Nanobody design against a bacterial acyl carrier protein

Target, bacterial acyl carrier protein: MKRNAERLRCLAAEREGESICDFARDFDTRQVDTWIVRAVYEQLQYHLADVSPAFPVRASDRLKEDLLLDDDDLDMDIAQEVEQRAGRSLDDTSTNPYFGKVKTVRDLVMFFQSQPK

Starting nanobody, numbered sequentially along the chain: QWQLVESGGGLVQAGGSLRLSCTASGRTISRDTMGWYRQTAGNEREWVAYIYNNGGTNYADSVKGRFTISRDNAKNTVYLQMNSLKPEDTAVYYCAASRVRFENGYPYREILSWGQGTPVTVSS

All structures here are computed, and every effect on binding is predicted from them rather than measured.

Round 1. In the predictions, Gly105Tyr/Arg109Lys in CDR3 appears to compromise binding. Gly105 makes backbone hydrogen bonds with target Lys101 and Val102. Tyrosine gives these up and packs against target Leu63, Lys64, Asp70, Leu74 and Val102. Lys109 keeps the salt bridge to target Glu83 and adds one to Asp91, but loses the backbone bond to Leu90. Binder Thr33 and Tyr37 also lose contacts. The new packing may not repay the lost hydrogen bonds, and the starting design remains the parent.

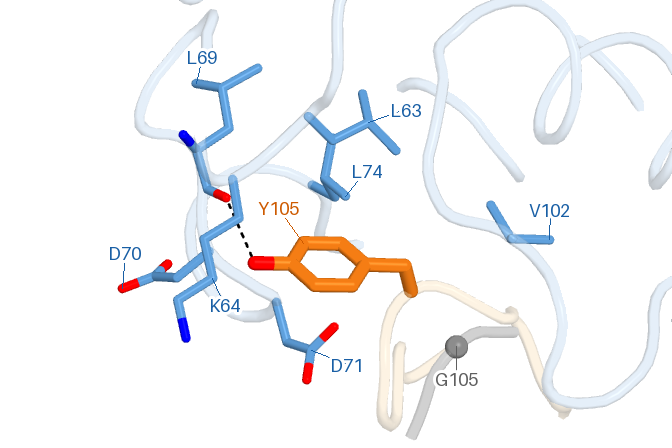
Gly105Tyr near target Leu63, Lys64, Leu74 and Val102, with the old side chain gray, the new one orange and target residues blue. Dashes in these pictures mark polar contacts in a single prediction; the text counts only contacts that most of the models share.

Round 2. Val100Trp/Phe102Trp in CDR3: a worse predicted binder. Trp100 keeps valine's contacts with target Ala79 and Leu90 but not Gln80. Trp102 still meets target Leu74 and Val102 and now reaches Asp71 and Leu108. Binder Thr33 and Tyr37 again let go of the target, suggesting that the two bulky rings shift the fit. The parent stays.

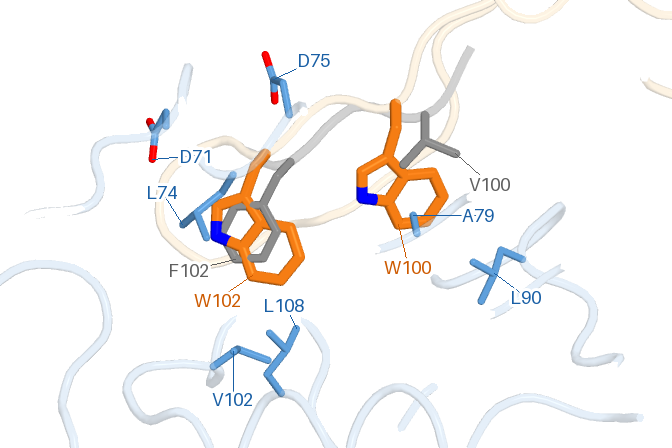
Val100Trp/Phe102Trp with target Leu74, Ala79, Leu90 and Val102.

Round 3. Applied to the parent, Asn54Ser/Phe102Leu strongly disfavors predicted binding. In the parent, CDR2 Asn54 hydrogen-bonds to target Gln84, and Phe102 rests against target Leu74, Asp75 and Val102. Both replacements are smaller, but the variant cannot be placed reliably, so no new contacts explain the loss. The pair is dropped.

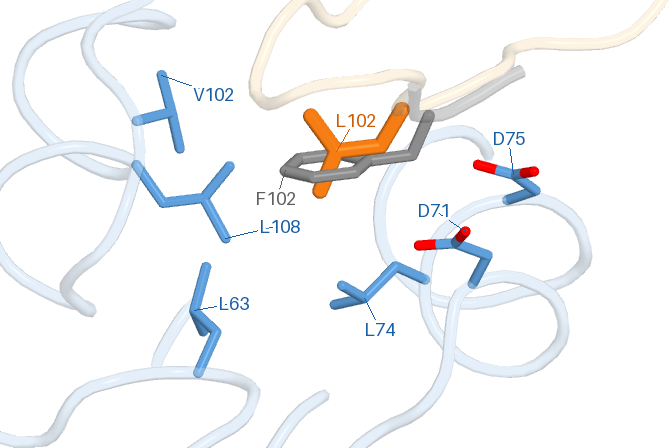
Phe102Leu with target Leu74, Asp75 and Val102.

Round 4. Asn104Arg/Pro107Thr/Arg109Gln in CDR3 is expected to weaken binding greatly. Asn104 only grazes target Gly100, whereas Pro107 sits against target Leu90, Phe111 and Phe112. Threonine brings a hydroxyl to that nonpolar patch, and neutral Gln109 cannot form the salt bridge with target Glu83. Either could matter, but there is no dependable model of the complex to check. The parent is unchanged.

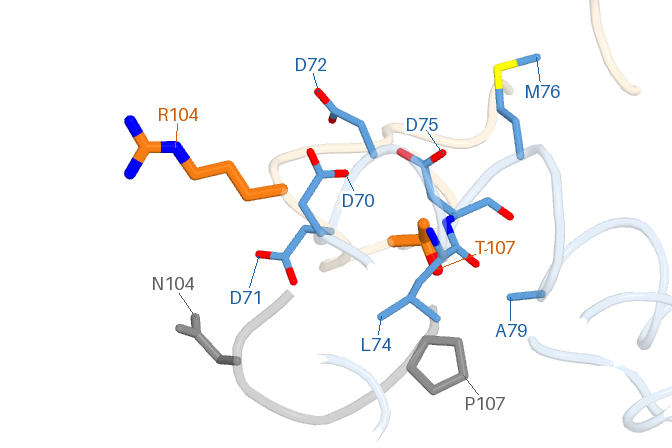
Asn104Arg/Pro107Thr laid onto the parent's pose, with target Asp71, Leu74, Asp75 and Ala79.

Round 5. As computed, Tyr52Thr/Asn54Leu in CDR2 appears to compromise binding severely. Tyr52 lies along target helix residues Gln80, Glu83 and Gln84 and hydrogen-bonds to Glu83. Threonine probably cannot span that surface, and leucine cannot replace the hydrogen bond from Asn54. The variant's placement is uncertain, and neither change is kept.

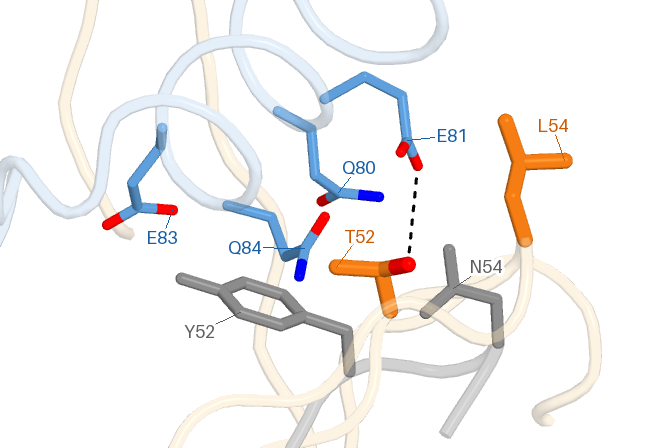
Tyr52Thr/Asn54Leu with target Gln80, Glu81, Glu83 and Gln84.

Round 6. Pro107Leu: a better binder in the model. Leucine keeps contact with target Phe111 and Phe112 and exchanges Leu90 for Ala79. Its backbone, which has the amide hydrogen that proline lacks, now bonds to target Thr93. Binder Gly105 also gains a backbone bond to target Gly100. These gains seem to outweigh the loss of hydrogen bonds from binder Tyr50 to target Ser89 and Asp91. This variant becomes the parent.

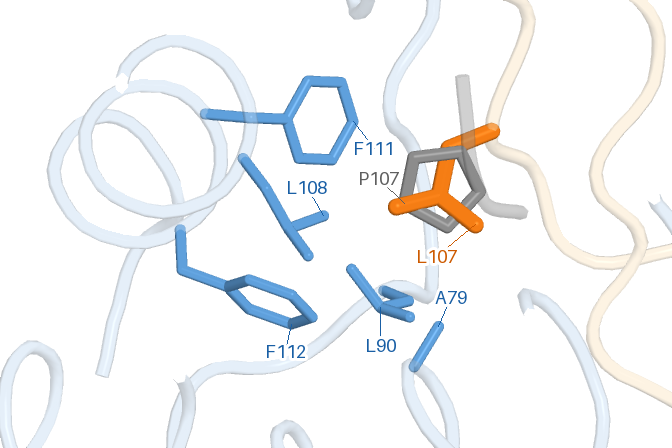
Pro107Leu with target Ala79, Leu90, Phe111 and Phe112.

Round 7. On the new parent, Phe102Leu/Tyr106Gly disfavors modelled binding. Leu102 still touches target Leu74 but no longer Val102, and glycine at 106 removes the ring that lies against target Phe99 and Gly100. A new salt bridge between binder Arg101 and target Asp75 apparently does not make up for the thinner packing. The two effects cannot be separated, and both changes are dropped.

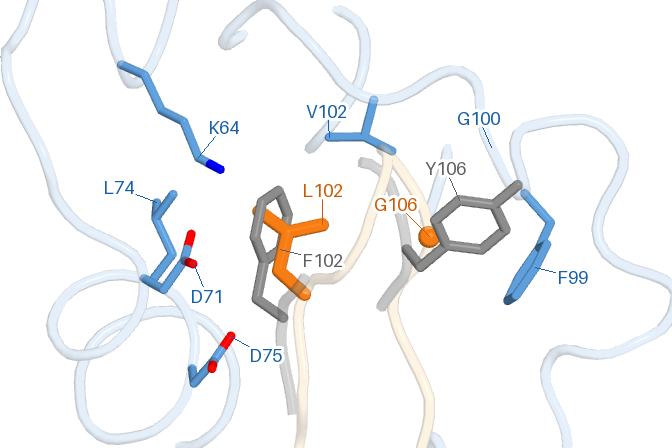
Phe102Leu/Tyr106Gly with target Leu74, Phe99, Gly100 and Val102.

Round 8. Val100Leu/Ile111Tyr in CDR3 is expected to improve binding. Leu100 keeps target Gln80 and Leu90 and trades charged Asp75 for Ala79, a more natural partner for a hydrocarbon side chain. Binder Ile111 has no steady contact, while tyrosine there hydrogen-bonds to the backbone of target Asp91. Binder Leu107 gains packing against target Leu90, and binder Tyr50 regains its bond to Ser89, though binder Tyr37 loses Asp91. Either change may be responsible, and both carry forward.

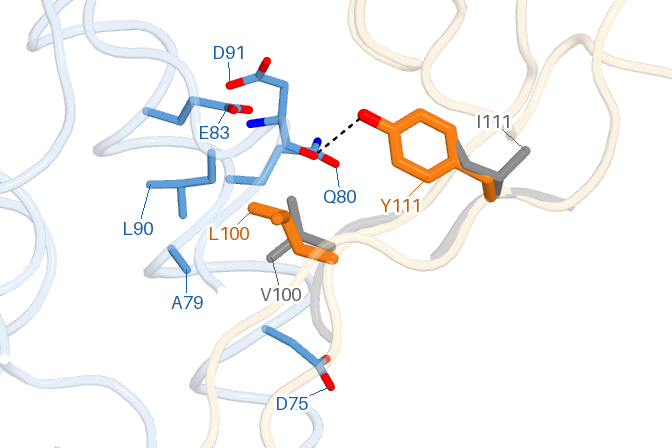
Val100Leu/Ile111Tyr with target Ala79, Gln80, Leu90 and Asp91.

Round 9. By prediction, Arg31Lys/Asn54Ser/Asn58Ala appears to boost binding. CDR1 position 31 has no steady contact before or after, and Ser54 gives up a marginal one. In CDR2, Asn58 bonds to the backbone of target Glu83 and touches Gly87, while alanine merely brushes Gln84. The contacts do not explain the gain. All three changes enter the parent.

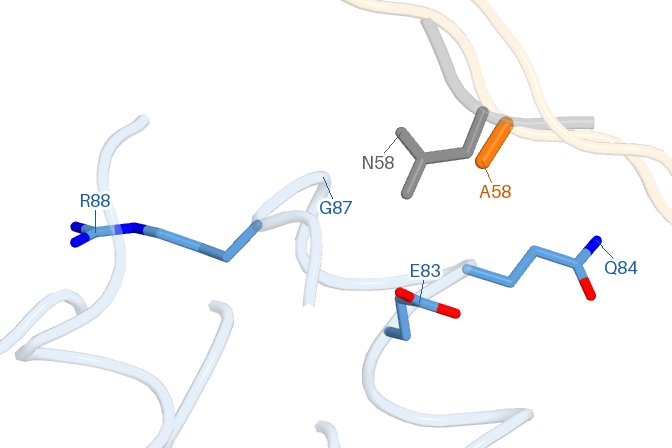
Asn58Ala with target Glu83, Gln84, Gly87 and Arg88.

Round 10. Ala58Tyr: a weaker binder, as computed. Where alanine hardly reaches the target, tyrosine spreads over target Glu83, Gln84 and the loop from Gly87 to Ser89, hydrogen-bonding to that loop's backbone. Binder Tyr50 loses its bond to target Ser89. Burying this polar surface may cost more than the added contacts return. Ala58 stays.

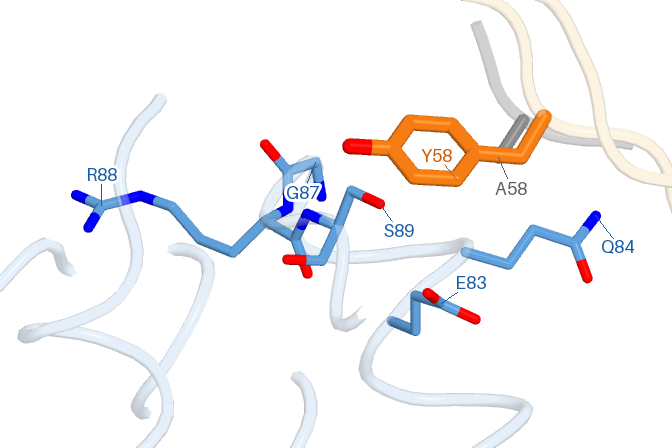
Ala58Tyr with target Glu83, Gln84, Gly87, Arg88 and Ser89.

Round 11. Introduced into the parent, Gly105Leu heavily disfavors predicted binding. Glycine pairs with the backbone of target Gly100, Lys101 and Val102. Leucine keeps the bonds to the last two and packs against target Gly100 and Lys103, but loses the bond to Gly100. Together with round 1, this suggests that a bulky side chain here disturbs the close approach of the two backbones. Glycine is retained.

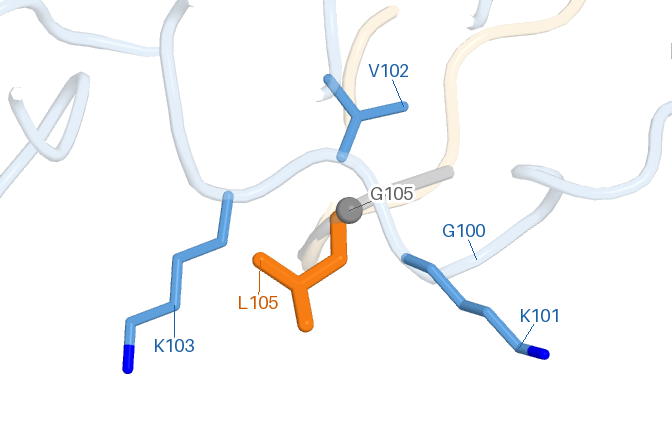
Gly105Leu with target Gly100, Lys101, Val102 and Lys103.

Round 12. Leu107Tyr is expected to weaken binding sharply. Tyrosine keeps target Ala79 and Phe111, reaches Leu108 and Phe112, and bonds to the backbone of Leu74, but it leaves Leu90. Binder framework residue Trp47 also comes away from target Ser89 and Asp91. The larger ring may fit only at the expense of the neighboring interface. Leu107 stays.

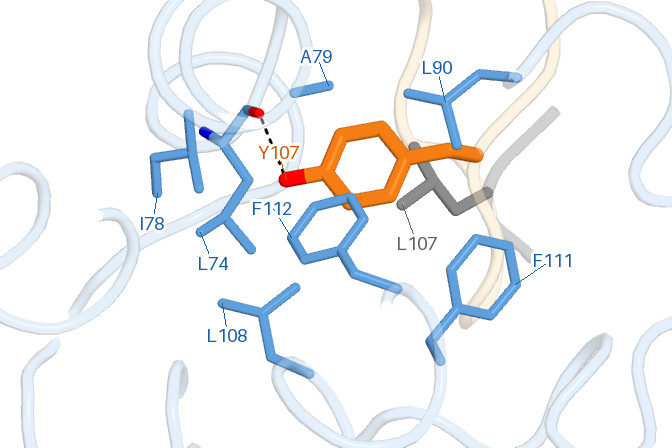
Leu107Tyr with target Leu74, Ala79, Leu90, Leu108 and Phe111.

Round 13. In the model, Thr57Pro/Leu100Phe/Leu107Phe appears to compromise binding badly. CDR2 position 57 skims target Gln84 either way. Phe100 keeps leucine's partners and adds target Glu83. Phe107, like tyrosine before it, loses target Leu90, and binder Trp47 again loses its packing. The repeat points toward ring size at 107 rather than the hydroxyl, although the other changes may contribute. None is kept.

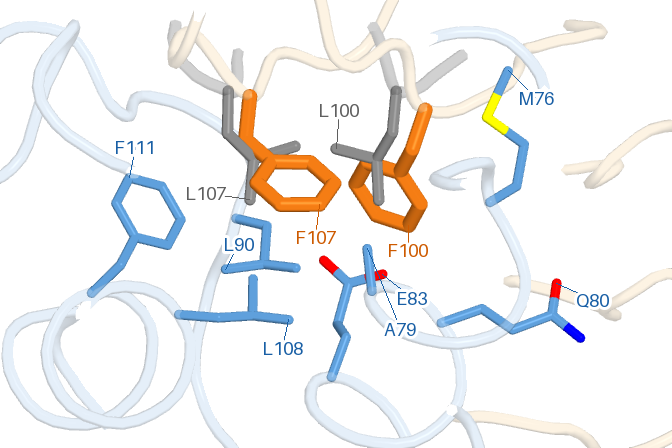
Leu100Phe/Leu107Phe with target Ala79, Glu83, Leu90 and Phe111.

Round 14. Arg101Tyr/Tyr106Asn/Arg109Lys in CDR3: a far worse predicted binder. In the parent, Arg101 is only at the edge of target Asp75, but Tyr106 covers target Phe99 and Gly100, and Arg109 pairs with target Glu83. No reliable complex emerges, so the cause is unresolved, though the earlier sets that alter 106 or 109 also fare poorly. The parent stands.

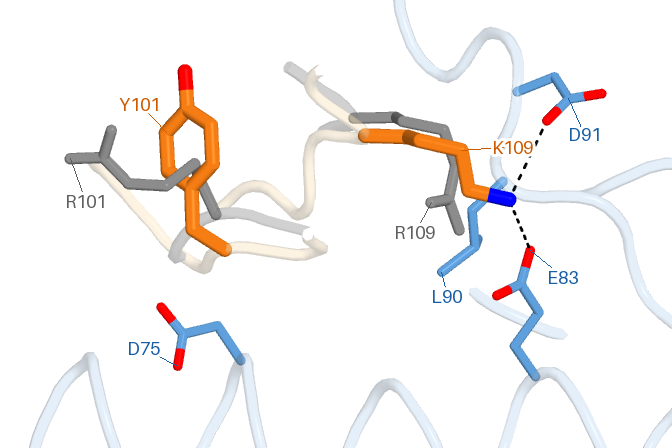
Arg101Tyr/Arg109Lys with target Asp75, Glu83, Leu90 and Asp91.

Round 15. Applied to the parent, Tyr52Arg/Thr57Ala strongly disfavors computed binding. Arg52 touches only target Gln80, losing tyrosine's contacts with Glu83 and Gln84 and forming no salt bridge despite its charge. Ala57 loses only a faint contact, while binder Trp47 and Tyr50 both lose packing. As in round 5, the missing Tyr52 ring is a plausible cause, though neither round isolates it. Both changes are dropped.

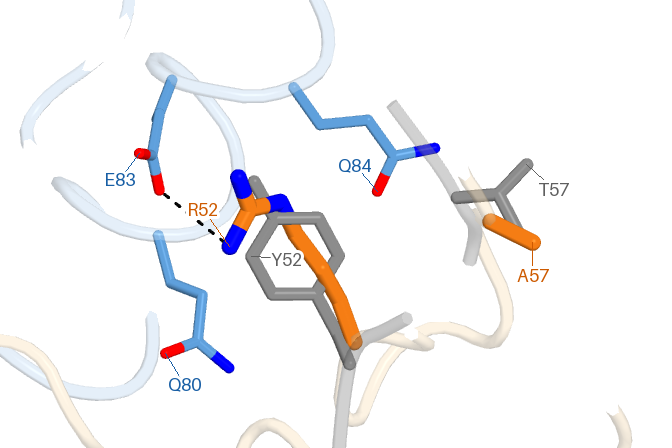
Tyr52Arg/Thr57Ala with target Gln80, Glu83 and Gln84.

Round 16. Thr57Ser/Arg101Tyr/Phe102Tyr is expected to leave binding about as it is. Positions 57 and 101 remain peripheral. Tyr102 preserves the packing against target Leu74, Asp75 and Val102, trades Lys64 for Asp71, and adds a hydrogen bond to the Val102 backbone. A ring of similar size seems to do much the same job. The parent is kept.

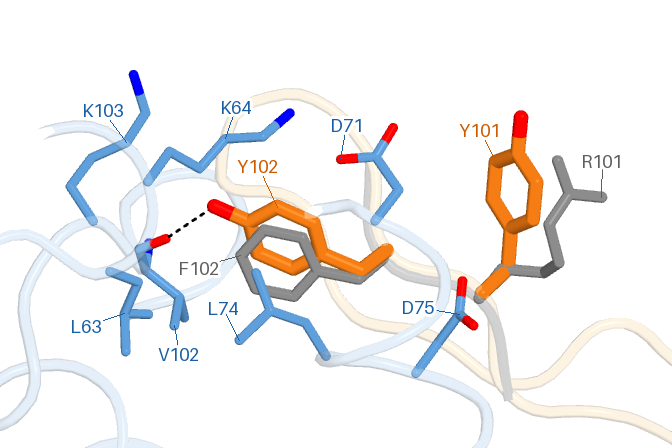
Arg101Tyr/Phe102Tyr with target Asp71, Leu74, Asp75 and Val102.

The best design overall is the one from round 9, carrying Arg31Lys/Asn54Ser/Asn58Ala/Val100Leu/Pro107Leu/Ile111Tyr. It is predicted to bind far better than the starting nanobody, and its interface is modelled with confidence.

Final nanobody: QWQLVESGGGLVQAGGSLRLSCTASGRTISKDTMGWYRQTAGNEREWVAYIYNSGGTAYADSVKGRFTISRDNAKNTVYLQMNSLKPEDTAVYYCAASRLRFENGYLYREYLSWGQGTPVTVSS

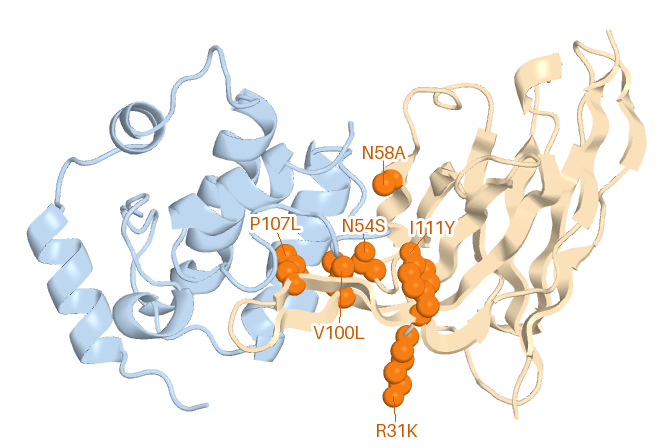
The whole final complex, with the target pale blue, the binder pale orange and side chains that differ from the start as orange spheres.

Against this target, the predictions favor a CDR3 that combines moderately sized nonpolar side chains with backbone hydrogen bonds. The clearest preferences, each tested by single changes, are leucine at binder position 107, against target Ala79, Leu90 and Phe111, and glycine at 105, alongside the target backbone from Gly100 to Val102. Grouped changes give less direct support to leucine at 100, phenylalanine or tyrosine at 102 over target Leu74 and Val102, tyrosine at 106 against target Phe99, arginine at 109 opposite target Glu83, and tyrosine at 111 reaching the backbone of target Asp91.

Outside CDR3, the predictions favor keeping binder Tyr52 along the target helix, keeping binder Trp47 and Tyr50 against the target loop around Ser89, and leaving position 58 small. They disfavor aromatic rings at 107, bulk at 105, tyrosine at 58 and paired tryptophans at 100 and 102. These larger residues all make new contacts, but each comes with a loss of existing hydrogen bonds or packing and with weaker predicted binding.